Client: Which surface of the target does this minibinder cover? The target is a DUF749 domain-containing protein from Methanomassiliicoccales.

Target sequence: MDQAHLVGVYTQEEMPEELEGFVRYQVARDGHQMKAGERIAVLNVTGTSSYVPVFLGDVKDFDDLEHRLSQHGVQADQVSMVSLRRVLQEMGHS

Starting binder: NLYNPDLEAQLRMEPREDGRVFLIVNLVDENGVIEQGEIEMTGKSRREVVREVLDFYKNYFSPMDLMIVRFLARIKYRKYLRYLRAQ

Backbone model:
């Protein structure tokens, strides 16, 4: 059963209004310093209002992605394959 | 080497009552499971299990998707080792 799926990839300026509060909270909790133009992959934990930001500038490969997800209590093998494909494609654009 | 973007690989570890552990590999589309395989994990190395997973999926997915499948299989092998330690 998939635990999480990709909602979208956004810069801070593109971030949908309904996600801003959740992402800002997670950024603060993680101690992350937002960079200008930084792209953020936002995942939703299925059946909840919980969101997981993945800062694409900090993720270089699968191991980094797995580590970032685990910090939010998400197991990478419980993310939909479609979502993983999209995230990896977005990582390759940088 | 064409792939169907509606297809997904789904892997599930299934311990059996006789003590063997299997990895169930599903090929899934929007309507459900199209094909299913079983890979015995007991007594096999990570490399062997990953190879068998990739062999099952190789004709359905792009190289990028197969890299994802490889990653998922490695995670399942780590969970298998964790399961063994907990017995």

Consultant: The binder's second helix lies across a hydrophobic patch formed by the target's F62, M81, L84 and L88. Around it, the target's E66, D77 and R85 form salt bridges with the binder. All structures and binding outcomes here are predictions from modelled interfaces, not measurements.

Client: In the first round, does L72F in that helix improve binding?

Consultant: Yes, it is predicted to. Leucine packs against the target's D77, while phenylalanine also reaches L84, probably covering the hydrophobic patch better despite small contact losses elsewhere. This becomes the parent, the design that new substitutions are made on and compared with.

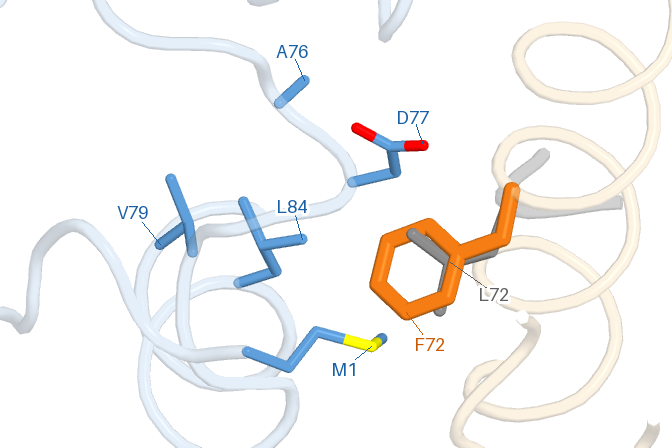
L72F near the target's D77 and L84, with the old side chain gray, the new one orange and target residues blue. In every panel, a dashed line is a polar contact in that particular model; the text follows the consensus of the predictions, so the two can differ.

Client: Should F72W bind worse than the parent?

Consultant: No, the prediction is about the same. Tryptophan keeps the target's D77 and L84, adds M81 and hydrogen-bonds to the A76 backbone. The larger ring seems to fit without a net gain, so F72 stays.

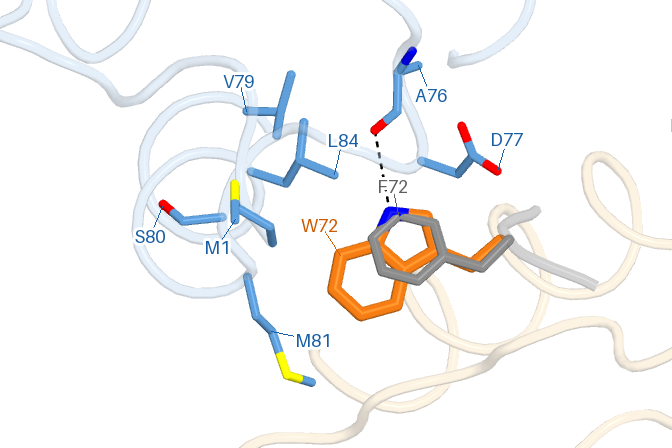
F72W with the target's A76, D77, M81 and L84.

Client: Does I68V, in the same helix, damage the interface?

Consultant: Yes, predicted binding suffers. Isoleucine touches the target's M81, L84, R85 and L88. Valine, a carbon shorter, loses R85 and L88 and presumably leaves the patch underfilled.

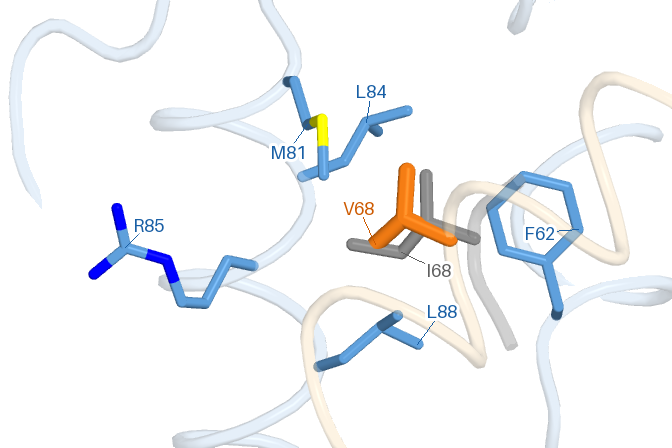
I68V with the target's M81, L84, R85 and L88.

Client: Should I worry about I75N, further along the helix?

Consultant: Yes, binding is predicted to be far worse. Isoleucine rests against the target's E66 and D77, whereas asparagine yields no reliable bound arrangement. Those acidic residues may need nonpolar bulk against their carbon atoms, though there are no new contacts to check that against.

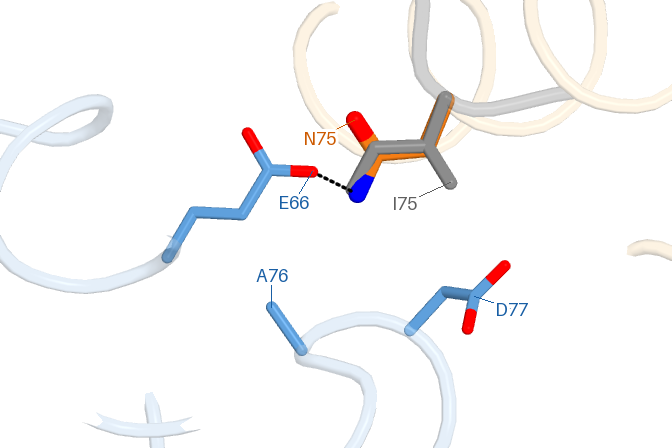
I75N with the target's E66, A76 and D77.

Client: Does F72M strengthen binding?

Consultant: No, predicted binding falls sharply. The ring's packing on the target's D77 and L84 gives way to no lasting contact, and the binder's I68 loses M81. A flexible chain seems a poor replacement for the flat ring.

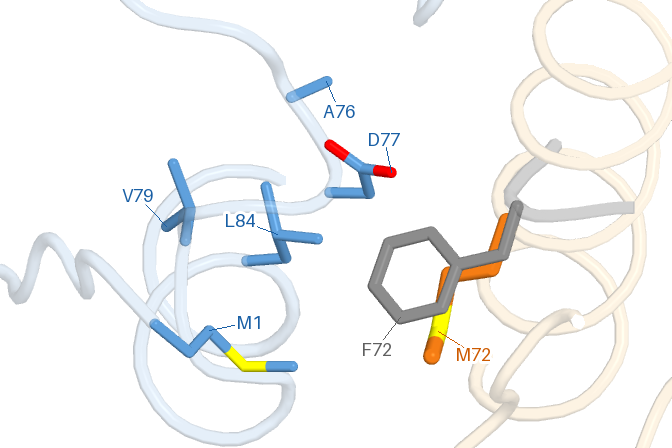
F72M with the target's D77, V79 and L84.

Client: Would E8T, in the first strand, fall behind the parent?

Consultant: No, it is predicted to be about level. Threonine still packs on the target's M81. It removes a like charge near D2 but loses a hydrogen bond to the M81 backbone, and these effects may cancel. E8 stays.

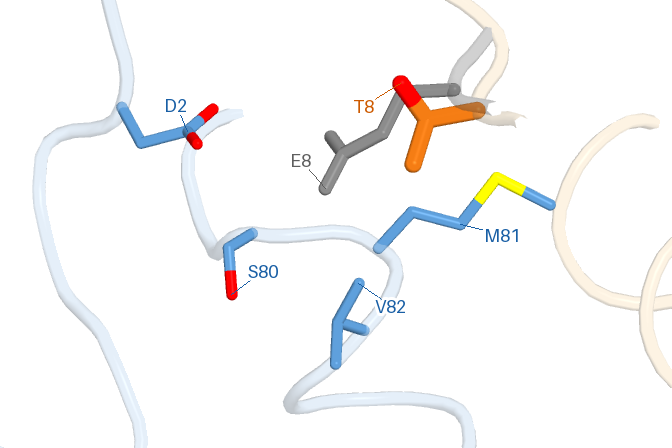
E8T with the target's D2 and M81.

Client: Does F71N, in the second helix, harm the interface?

Consultant: No, it likely benefits binding. Both side chains pack against the target's F62. Elsewhere, the binder's M67 gains L88, while M64 loses Q89 and E8 loses its hydrogen bond to M81. These shifts don't clearly explain the gain, but the ring appears unnecessary here. N71 joins F72 in the parent.

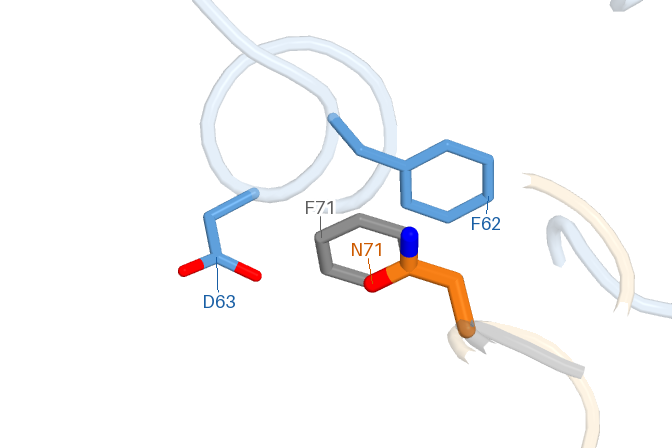
F71N with the target's F62 and D63.

Client: Is F72Y cause for concern?

Consultant: Yes, the prediction is much worse. In this parent, phenylalanine touches the target's D77, M81 and L84. Tyrosine loses M81 and hydrogen-bonds to the V79 backbone. Accommodating its hydroxyl may cost more than that bond returns.

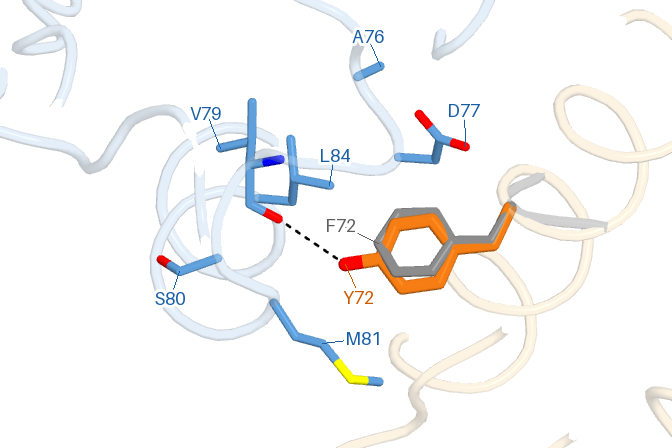
F72Y with the target's D77, V79, M81 and L84.

Client: Does F72H improve binding?

Consultant: No, it is predicted to weaken it greatly. Histidine keeps the target's D77 but loses M81 and L84, and the binder's K79 loses its hydrogen bond to Q75. This smaller, polar ring probably suits the hydrophobic patch poorly.

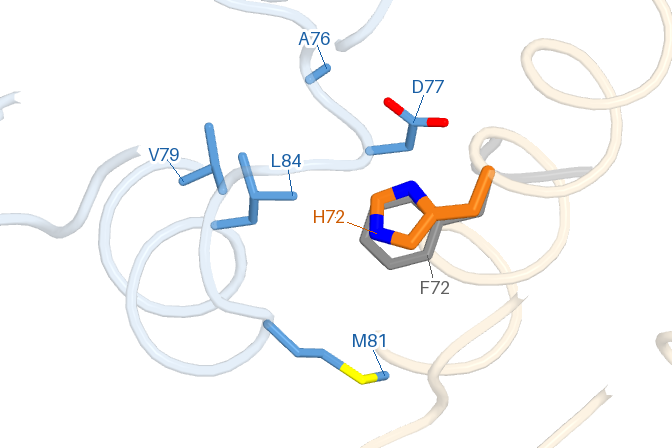
F72H with the target's D77, M81 and L84.

Client: Should K79T, late in the second helix, bind less well than the parent?

Consultant: No, about equally, by prediction. Lysine hydrogen-bonds to the target's Q75 and forms a salt bridge with D77, while threonine makes no stable contact. Added packing by the binder's M64 and M67 may compensate, or these polar links may be worth little. K79 stays.

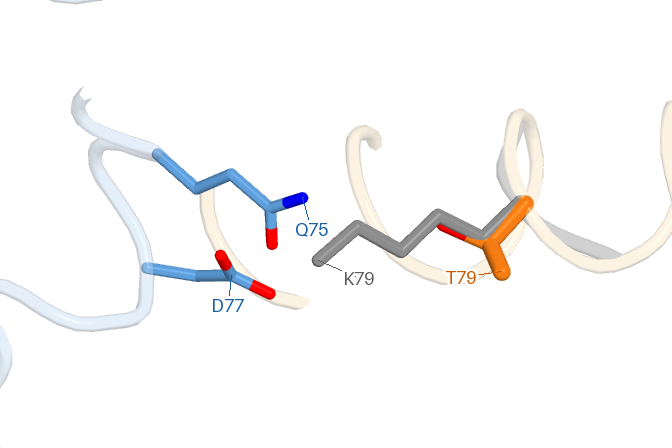
K79T with the target's Q75 and D77.

Client: Does M64L, early in that helix, hurt the interface?

Consultant: No, predicted binding improves. Methionine touches only the target's L88, while leucine also meets R85, Q89 and S94. Its branched, less flexible side chain may settle more snugly at this edge of the patch. L64 is carried into the parent.

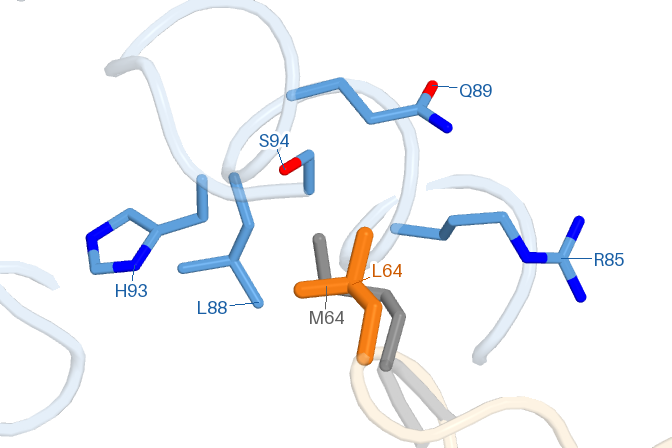
M64L with the target's R85, L88, Q89 and S94.

Client: Should I be wary of I75T?

Consultant: Yes, a large drop in binding is predicted. Isoleucine packs on the target's E66, A76 and D77, but threonine keeps only D77. The binder's L64 and M67 also lose contacts, though others appear elsewhere. As with asparagine, a smaller polar side chain seems unable to fill this space.

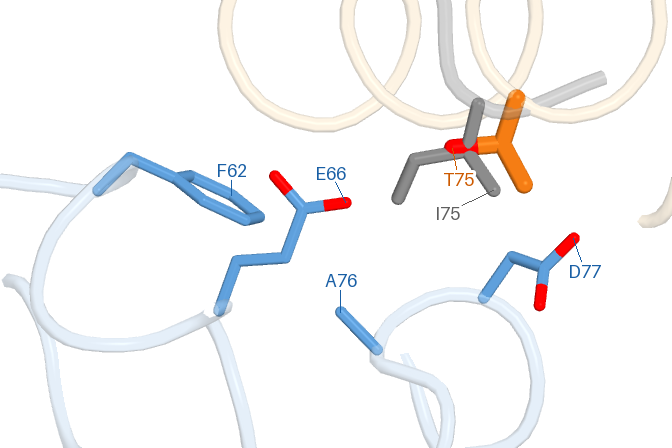
I75T with the target's E66, A76 and D77.

Client: Does P5E, in a loop near the binder's N-terminus, help binding?

Consultant: No, it's roughly neutral in the prediction. Proline only grazes the target's R85, and glutamate brushes R85 and V82 without forming a salt bridge. P5 stays.

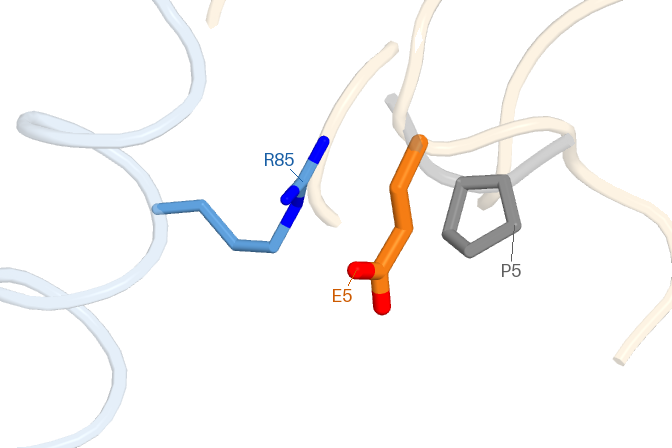
P5E with the target's R85.

Client: Would K58R, in the first helix, do worse than the parent?

Consultant: No, predicted binding is much the same. Both side chains are positive and neither holds a contact with the target, so little changes. K58 stays.

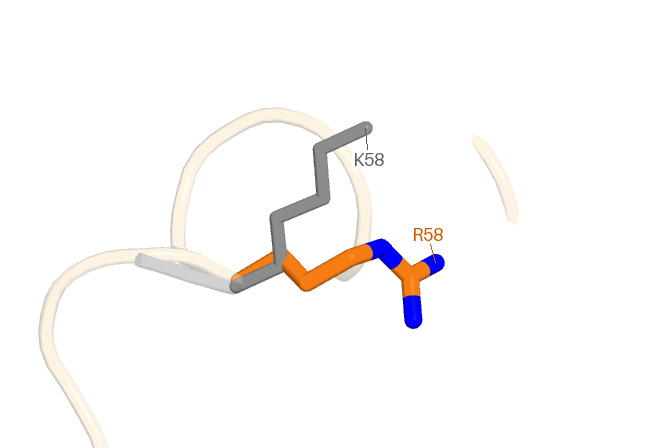
K58R, with no target residue near enough to draw.

Client: Does I68L damage the interface?

Consultant: Yes, predicted binding suffers badly. Leucine keeps the target's M81, L84, R85 and L88 and adds F62, while the binder's L64 loses S94. The contacts hardly explain so large a drop. Taken with valine, it suggests that both isoleucine's size and its branching pattern matter.

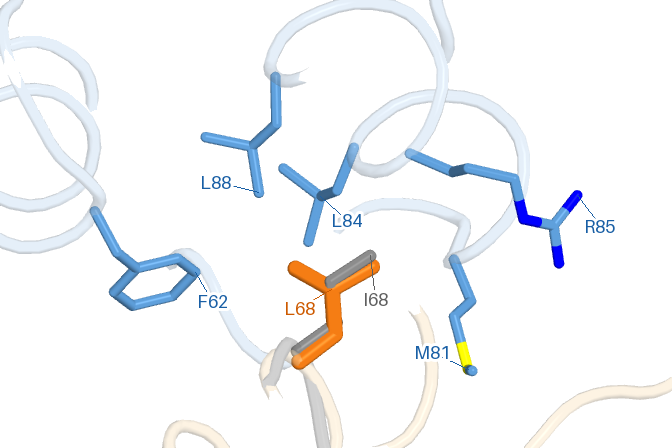
I68L with the target's F62, M81, L84, R85 and L88.

Client: Need I worry about I34V, in the third strand?

Consultant: No, it is predicted to leave binding alone. Neither side chain engages the target consistently, and both suit a strand. I34 stays.

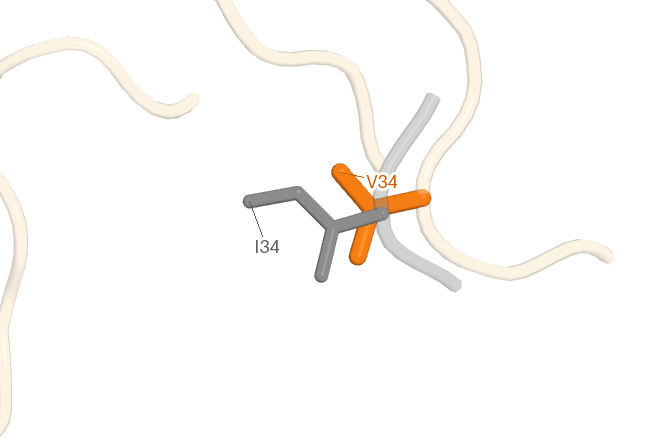
I34V, with no target residue close enough to show.

Client: Which design comes out best?

Consultant: The one carrying L72F, F71N and M64L. It is predicted to bind far better than the starting binder, with a confidently modelled interface.

Final binder: NLYNPDLEAQLRMEPREDGRVFLIVNLVDENGVIEQGEIEMTGKSRREVVREVLDFYKNYFSPLDLMIVRNFARIKYRKYLRYLRAQ

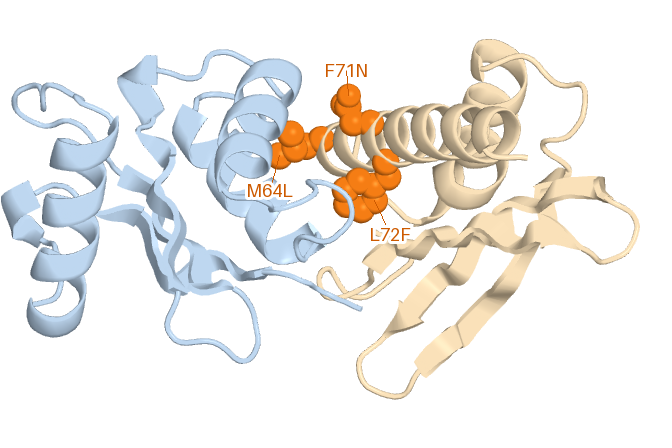
The final complex, with the target pale blue, the binder pale orange and the substituted side chains as orange spheres.

Client: What does this target want from a binder?

Consultant: The predictions favor a helix with closely fitted nonpolar side chains. On the binder, that means leucine at 64 against the target's L88 and its neighbors, isoleucine at 68 over M81, L84, R85 and L88, and isoleucine at 75 against E66, A76 and D77. Position 72 favors a large, mostly nonpolar aromatic ring reaching L84, either phenylalanine or tryptophan. At 71, asparagine is preferred to phenylalanine.

Salt bridges border this core, joining the binder's D65 to the target's R85, R74 to D63, R78 to E66, and both K76 and K79 to D77. Of these, only K79 is tested, and it appears replaceable. The substitutions at binder positions 5, 8, 34 and 58 also matter little.

The predictions argue against valine or leucine at 68, small polar residues at 75, and methionine, histidine or tyrosine at 72. Here, fit appears to count for more than an extra contact or hydrogen bond.